Biochemist: What is the target, and where is its site?

Structural biologist: It is a DUF86 domain-containing protein, and the site spans two helical stretches and the loop between them. Every structure and change in binding we discuss is computed rather than measured.

Biochemist: The target sequence is: MKDDKVYLHSILESIVKIETYTNSGKEEFMTSGIIQDAVIRNLEIIGEAAKRVSQGLKEQTPEIPWRQMAGLRDVLIHDYMGISLNIVWNVVQNELPQLKRKMVVFLE

The starting design, a 65-residue minibinder, is: SRKAKVKRLKKEAKELLAELKASGKPVSASMFSVIDQEIDIQAEKGNIAKHKNVIFLAKAFLSDD

Predicted complex (target, then binder):
């Protein structure tokens, strides 16, 4: 519980970084290895923070997909050479905005 | 055999995706579409490792939070 706010702010910070990195759109993300690496690194940070959040906070926040966030990190580090950029982009565009909103509401 | 293993992994991945869709878990329609495409692509390529990654992802999404 005492460290949970640190992890939540880390998640939020990494989401904001990903938004910045992907602001130029899907085509640039798909062709820029630098952007791809920066996005993937921040998704790994999010998943690691999700693993470290206390069970008590996870029970208070059933709307937040903690296991899915941690599972995504495990897939990303496991698939060293074969990351599906289409799946990564779908997370960035369709999953992270909802997660960001949930984080902001909870931290208020 | 490798061919039989790819066939089993494809079947397992499709069954998990169908279970995920029926579960009502908060996974978007575009995510279902992209995972379904990846299953077909990697099965056609015979890629066991990438199939296992899709299966890991589907199982993570099926877990209760």
């Amino acid at each position: 519980m005492k460290d949970d706010k640190v992890y939540l702010h880390s998640i939020l910070e990494s989401i904001v970084k990903i938004e910045t990195y992907t602001n130029s759109g899907k085509e640039e993300f798909m062709t820029s290895g630098i952007i791809q690496d920066a996005v993937i690194r921040n998704l790994e940070i999010i998943g690691e923070a999700a693993k470290r959040v206390s069970q008590g906070l996870k029970e208070q926040t059933p709307e937040i997909p903690w296991r899915q966030m941690a599972g995504l990190r495990d897939v990303l580090i496991h698939d060293y050479m074969g990351i599906s950029l289409n799946i990564v982009w779908n997370v960035v565009q369709n999953e992270l905005p909802q997660l960001k909103r949930k984080m902001v509401v909870f931290l208020e | 055999s490798r061919k039989a293993k790819v066939k089993r992994l494809k079947k397992e991945a499709k069954e998990l995706l169908a279970e995920l869709k029926a579960s009502g878990k908060p996974v978007s329609a575009s995510m279902f579409s992209v995972i379904d495409q990846e299953i077909d692509i990697q099965a056609e390529k015979g890629n066991i490792a990438k199939h296992k990654n899709v299966i890991f992802l589907a199982k993570a999404f099926l877990s209760d939070d």

Will the target be bound less tightly after p.Ser28Arg in the binder?

Structural biologist: Yes, less tightly, by prediction. A small hydroxyl side chain in a binder loop becomes long and positively charged. Neither the start nor this variant can be placed reliably on the target, so contacts offer no explanation. The start remains the running best.

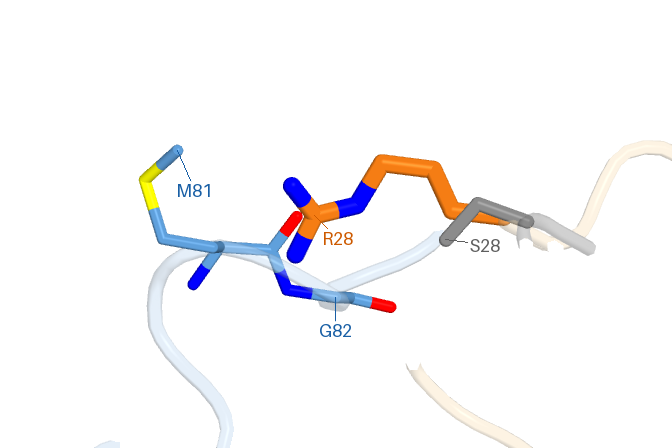
Binder mutation p.Ser28Arg near target Met81 and Gly82, with the old binder laid onto the new pose, the old side chain gray, the new one orange and target residues blue. Each close-up shows one of several predicted models, with close polar atoms joined by dashes; a bond that most other predictions lack is treated as absent in the text.

Biochemist: How would p.Lys50Ile change the binder's engagement with the target?

Structural biologist: It weakens predicted engagement, so lysine stays. The mutation puts a branched hydrocarbon in place of a flexible, charged side chain in the binder's third helix. The docking is still too uncertain to interpret.

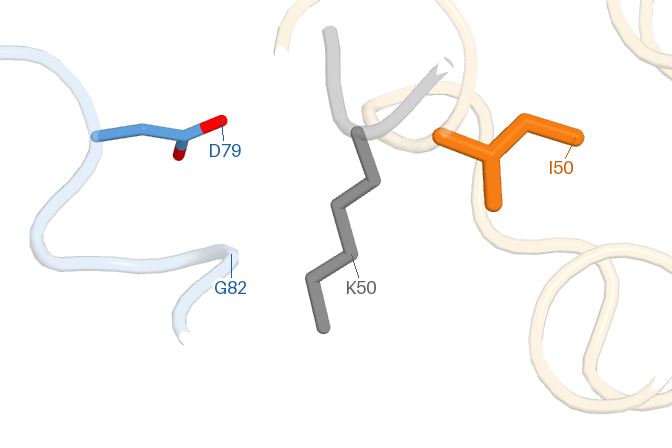
Binder mutation p.Lys50Ile, with target Asp79 and Gly82.

Biochemist: Does p.Asn53Thr compromise binding relative to the running best?

Structural biologist: Yes, it compromises modelled binding and is dropped. Threonine branches close to the backbone, which may suit the third helix poorly, but there is no dependable interface to inspect.

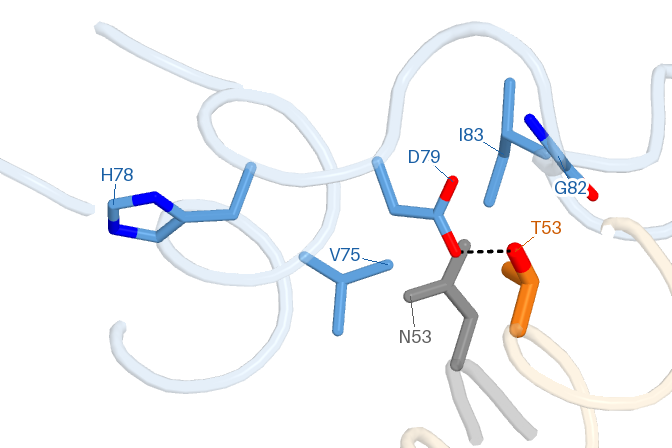
Binder mutation p.Asn53Thr, with target Val75, His78, Asp79, Gly82 and Ile83.

Biochemist: What happens to affinity when p.Leu57Gln is introduced?

Structural biologist: Predicted affinity probably falls, so leucine is kept. A polar amide takes away hydrophobic surface from the third helix, though with neither design settling on the target, I cannot point to a lost contact.

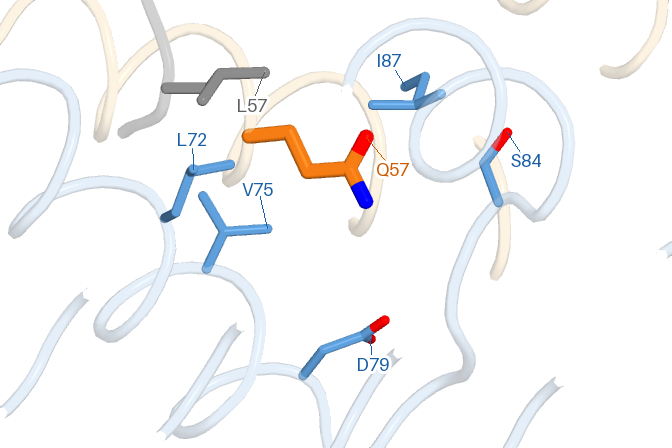
Binder mutation p.Leu57Gln, with target Leu72, Val75, Asp79, Ser84 and Ile87.

Biochemist: Would the p.Ser63Ala variant outcompete the running best?

Structural biologist: Yes, the predictions suggest it would, and it becomes the running best. The binder now takes up a well-defined position, with the backbone of its Ala63 hydrogen-bonded to target Arg67. Alanine favors helices more than serine does, so it may help by steadying the end of the third helix.

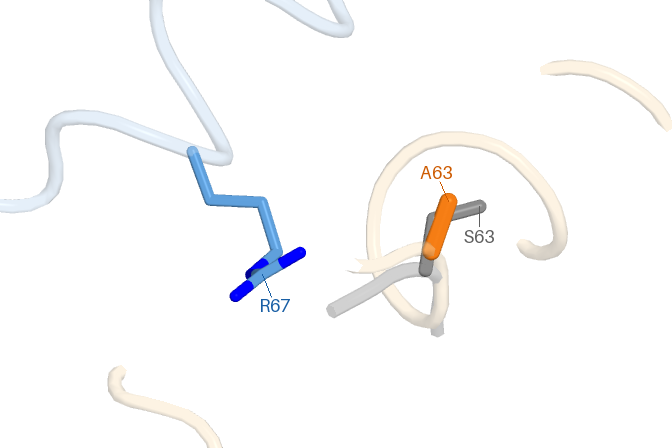
Binder mutation p.Ser63Ala near target Arg67, with the old binder laid onto the new pose.

Biochemist: Will the target be held less tightly after p.Lys50Val?

Structural biologist: Yes, far less tightly in the model, and the mutation is discarded. Binder Lys50 rests against Gly82 in the target's loop, whereas the valine variant has no reliable placement. Both valine and isoleucine fare badly here, perhaps because they lack lysine's reach and charge or sit less comfortably in a helix.

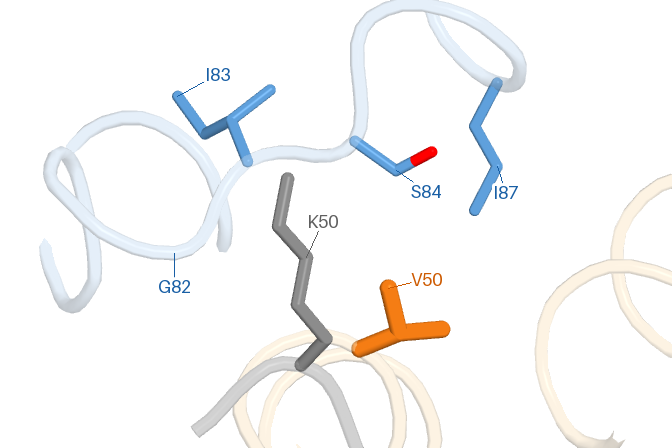
Binder mutation p.Lys50Val, with target Gly82, Ile83, Ser84 and Ile87.

Biochemist: How would p.Glu38His together with p.Ala63Glu change engagement?

Structural biologist: The pair greatly weakens computed engagement, and neither is kept. In the running best, Glu38 on the second helix hydrogen-bonds to target Ser84 and lies against Ile87, while the binder's Ala63 backbone bonds to target Arg67. With both mutated, the docking becomes uncertain, and either mutation could be responsible.

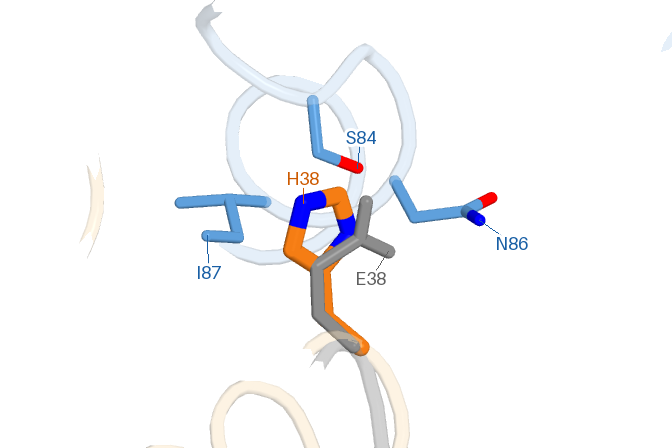
Binder mutation p.Glu38His near target Ser84, Asn86 and Ile87, with the variant laid onto the earlier design's pose.

Biochemist: Does p.Ala4Glu compromise binding?

Structural biologist: Yes, severely, according to the prediction, so alanine stays. Binder Ala4, in the first helix, has no consistent contact with the target, yet glutamate there leaves the complex poorly defined. Contacts do not explain this; an effect on the binder's own fold is one possibility.

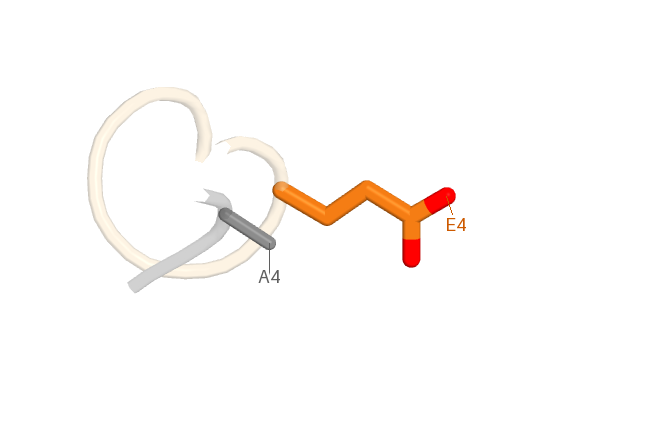
Binder mutation p.Ala4Glu, with no target residue close enough to be drawn.

Biochemist: What happens to affinity with p.Phe56Arg?

Structural biologist: Predicted affinity rises, giving a new running best. On the third helix, phenylalanine lies against target Asp74 and Val75, and arginine retains the Val75 contact. Binder Pro26 gains contact with target Pro65 and Gln68, and binder Asn53 with target Ile83. Target Arg67 is relieved of a nearby like charge, binder Lys25, but loses its salt bridge to binder Asp65, and binder Phe61 leaves target Gly71. Arginine may suit the acidic surroundings, though so much shifts that the cause is uncertain.

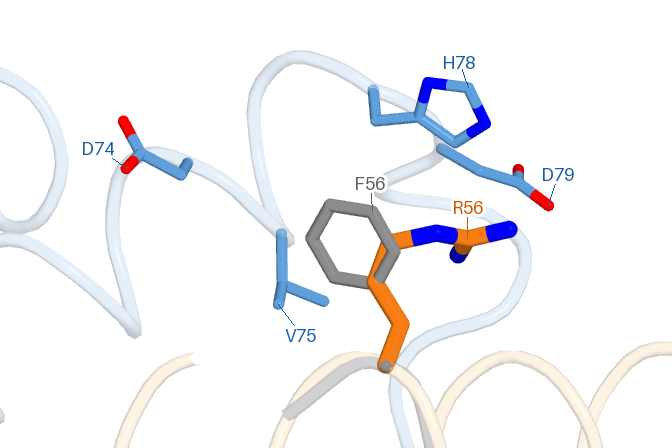
Binder mutation p.Phe56Arg, with target Asp74, Val75, His78 and Asp79.

Biochemist: Would the p.Ala49Arg variant outcompete that design?

Structural biologist: Plausibly not; they are evenly matched in the predictions, and alanine is retained. Ala49, on the binder's third helix, has no stable partner, whereas arginine forms a salt bridge with target Asp79 and touches Met81. Meanwhile binder Asn53 trades its hydrogen bond to the target's Asp79 backbone for bonds to that residue's side chain and the Gly82 backbone, and loses contact with Ile83. The gains and losses may cancel.

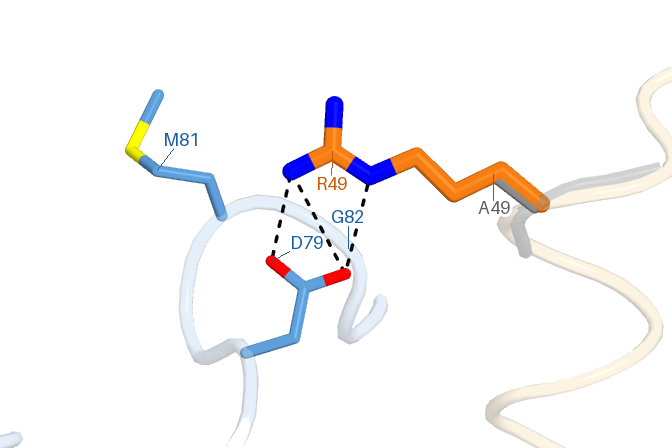
Binder mutation p.Ala49Arg, with target Asp79, Met81 and Gly82.

Biochemist: Will the target be bound less tightly after p.His51Leu?

Structural biologist: No, tighter binding is predicted, and the mutation is carried forward. Neither residue at this third-helix position touches the target consistently. Binder Lys50 and Asn53 even lose their packing against target Gly82 and Ile83, respectively, so the contacts do not account for the gain. Leucine might stabilize the binder's helix.

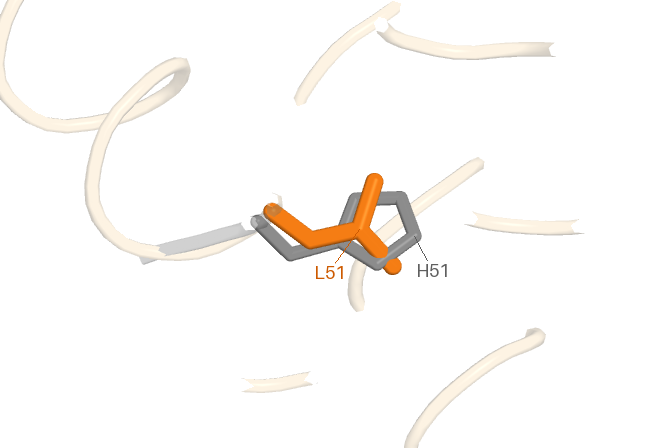
Binder mutation p.His51Leu, with no target residue close enough to be drawn.

Biochemist: How would p.Val54Ile change engagement?

Structural biologist: It strengthens modelled engagement and joins the running best. Both side chains only graze target Ile87 from the third helix, but binder Glu38 now hydrogen-bonds to target Asn86 and packs against it. The extra carbon may act indirectly, adjusting how the second and third helices sit together.

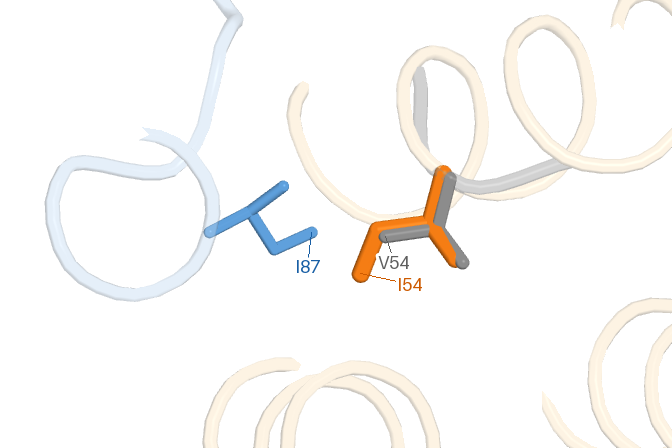
Binder mutation p.Val54Ile, with target Ile87.

Biochemist: Does combining p.Lys25Ile and p.Asn53Phe compromise binding?

Structural biologist: No, it is a predicted improvement, and both are kept. Binder Asn53 hydrogen-bonds to the target's Asp79 backbone and touches Gly82. Phenylalanine gives up that bond but spreads across target Val75, Leu76, Asp79, Gly82, Ile83 and Ser84, a partly hydrophobic patch that plausibly suits a broad ring. In the binder's loop, Lys25 skims target Gln68, and Ile25 skims both Arg67 and Gln68.

Elsewhere, binder Pro26 exchanges packing against target Pro65 and Gln68 for a backbone hydrogen bond to Gln68. Binder Met31 meets target Ile87, binder Lys50 regains target Gly82, and binder Glu38 loses its packing against target Ser84. The ring is a tempting explanation, but the credit belongs to the pair.

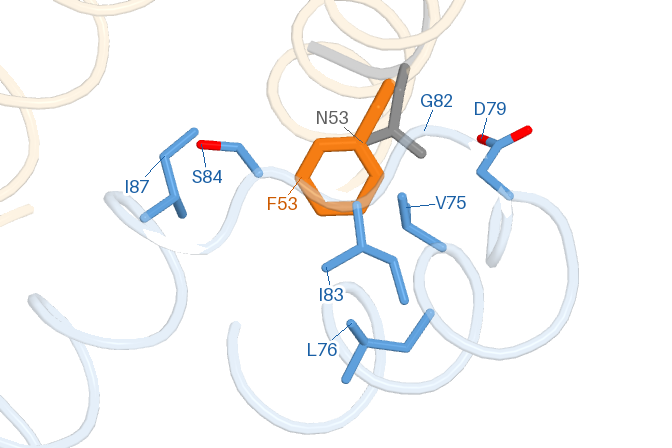
Binder mutation p.Asn53Phe, with target Val75, Leu76, Asp79, Gly82, Ile83, Ser84 and Ile87.

Biochemist: What happens to affinity when p.Glu38Met is introduced?

Structural biologist: Computed affinity falls sharply, so glutamate stays. Binder Glu38 hydrogen-bonds to target Ser84 and Asn86 and lies against Asn86 and Ile87; with methionine, no trustworthy complex emerges. Methionine has similar reach but no carboxylate, suggesting that those bonds matter. That also fits the earlier histidine variant, although it carries a second mutation.

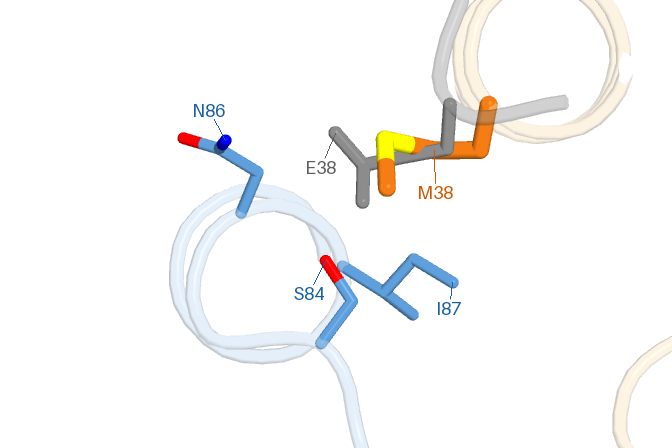
Binder mutation p.Glu38Met, with target Ser84, Asn86 and Ile87.

Biochemist: Would the p.Ser28Trp variant outcompete the running best?

Structural biologist: No, it is expected to lose, and it is set aside. Binder Ser28 hydrogen-bonds to target Glu95. Tryptophan instead covers target Pro65, Met69, Leu72, Val91 and Glu95, while the backbones of binder Ala29 and Ser30 bond to Glu95 and binder Met31 reaches target Val91. The added contacts do not explain the loss. Since arginine also fares worse here, this loop may prefer a small residue.

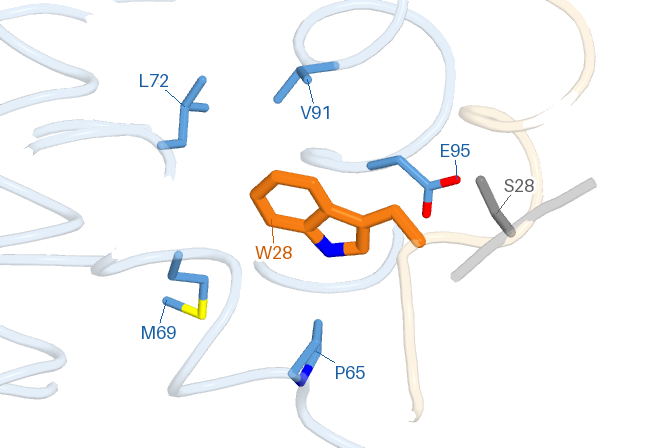
Binder mutation p.Ser28Trp near target Pro65, Met69, Leu72, Val91 and Glu95, with the old binder laid onto the new pose.

Biochemist: Will the target be bound less tightly after p.Lys50Arg?

Structural biologist: No, about equally tightly in the model, so the running best keeps lysine. Lysine touches target Gly82, while arginine lies along Gly82, Ile83 and Ser84 and hydrogen-bonds to the Gly82 and Ile83 backbones. Taken with isoleucine and valine, this suggests that a long, positive side chain suits the position, with little to gain from the extra bonds.

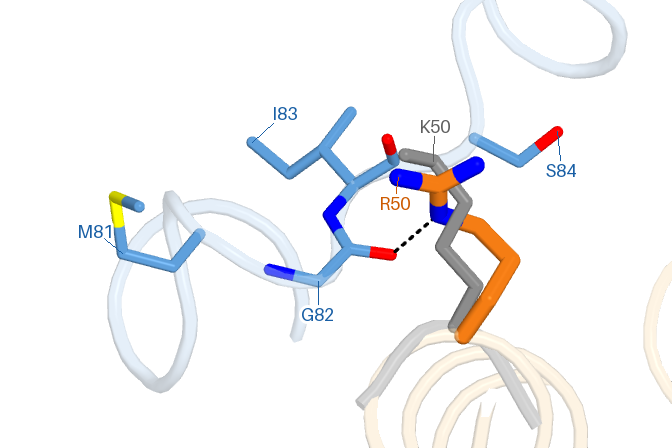
Binder mutation p.Lys50Arg, with target Met81, Gly82, Ile83 and Ser84.

Biochemist: How would p.Phe53Leu change engagement?

Structural biologist: It weakens predicted engagement, and phenylalanine stays. Leucine still meets target Val75, Asp79, Gly82 and Ile83, but misses Leu76 and Ser84. Binder Met31 and Glu38 lose packing against target Ile87 and Asn86, respectively. Binder Pro26 swaps its hydrogen bond to target Gln68 for contact with Glu63 and Pro65, as binder Ile25 settles against Gln68. This single mutation shows that position 53 matters, probably because the ring fills the patch better than a smaller side chain.

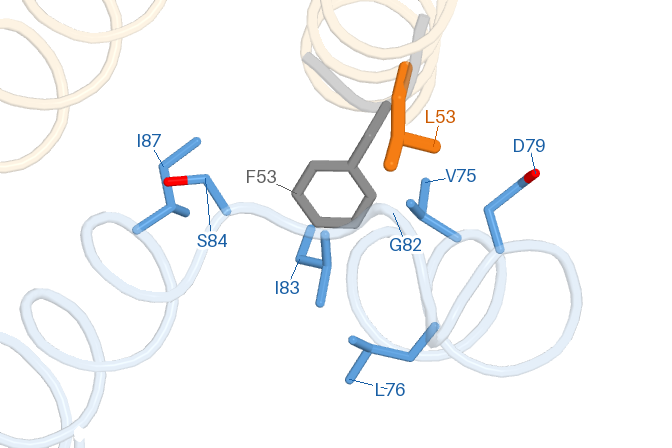
Binder mutation p.Phe53Leu, with target Val75, Leu76, Asp79, Gly82, Ile83, Ser84 and Ile87.

Biochemist: Does p.Phe61Arg compromise binding?

Structural biologist: Yes, the predicted loss is large, and the mutation is dropped. Binder Phe61, late in the third helix, rests on target Gln68, whereas the arginine variant cannot be placed with any certainty. Losing the ring and bringing a positive charge near target Arg67 could both contribute.

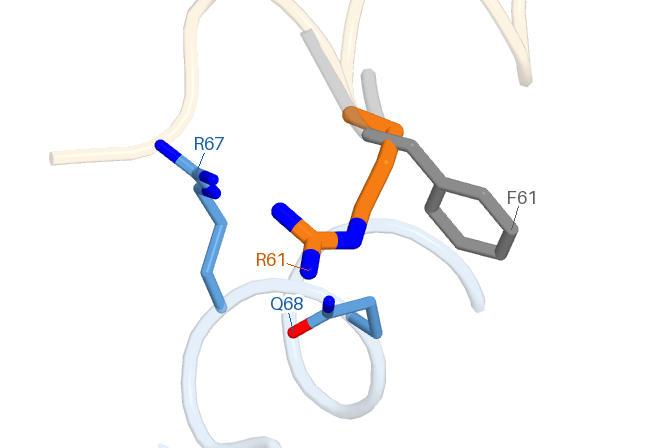
Binder mutation p.Phe61Arg near target Arg67 and Gln68, with the variant laid onto the earlier design's pose.

Biochemist: What happens to affinity with p.Val27Pro and p.Ile35Val together?

Structural biologist: Modelled affinity falls steeply, so neither is kept. In the binder's loop, Val27 brushes target Gln68, while proline brushes Glu95. On the second helix, Val35 sits more closely against target Ile87 than Ile35 does. Binder Met31, Glu38 and Ile54 gain packing against target Val91, Ser84 and Ile87, respectively. However, binder Pro26 loses its bond to target Gln68, and binder Glu38 and Leu57 lose packing against target Asn86 and Ile87. Proline may reshape the loop, but the two mutations' effects cannot be separated.

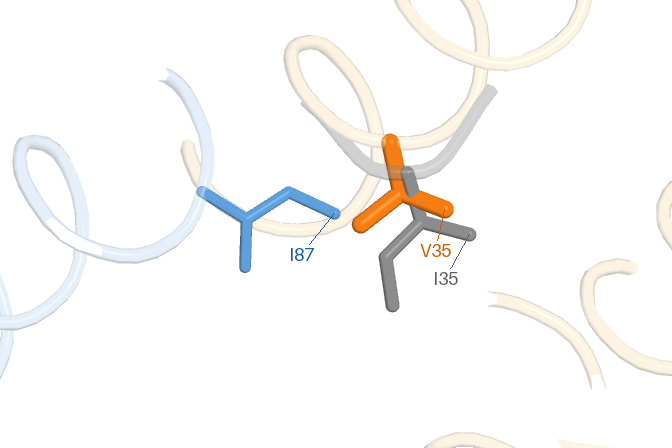
Binder mutation p.Ile35Val, with target Ile87.

Biochemist: Which design is best overall?

Structural biologist: The one carrying p.Lys25Ile, p.His51Leu, p.Asn53Phe, p.Val54Ile, p.Phe56Arg and p.Ser63Ala. It is predicted to bind far better than the start, with a confidently modelled interface.

Its sequence is: SRKAKVKRLKKEAKELLAELKASGIPVSASMFSVIDQEIDIQAEKGNIAKLKFIIRLAKAFLADD

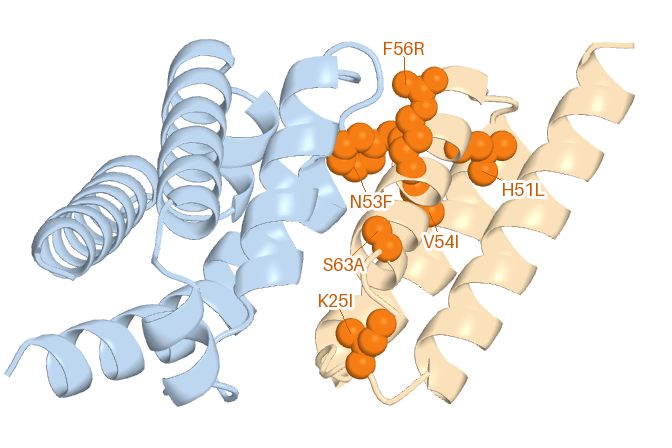
The whole final complex, with the target pale blue, the binder pale orange and side chains that differ from the start as orange spheres.

Biochemist: So what does this target want from a binder?

Structural biologist: The predictions favor an aromatic ring at binder position 53, against the target patch from Val75 to Ser84, and glutamate at 38, bonding to target Ser84 and Asn86. Around them, hydrophobic binder residues Met31, Val34 and Leu57 gather on target Ile87, while binder Ala60 and Phe61 meet target Gly71 and Gln68.

Long, positive side chains suit binder positions 50 and 56, with Arg56 forming a salt bridge to target Asp79 in the final model. Small polar residues fit at binder positions 28 and 30, bonding to target Glu95 and Asn90, and the binder's Pro26 backbone holds target Gln68. Leucine at 51, isoleucine at 54 and alanine at 63 appear to help the binder indirectly.

In the binder, the predictions argue against bulk at 28, valine or isoleucine at 50, glutamate at 4, arginine at 61, and giving up the carboxylate at 38 or the ring at 53. They favor preserving these features over simply adding contacts.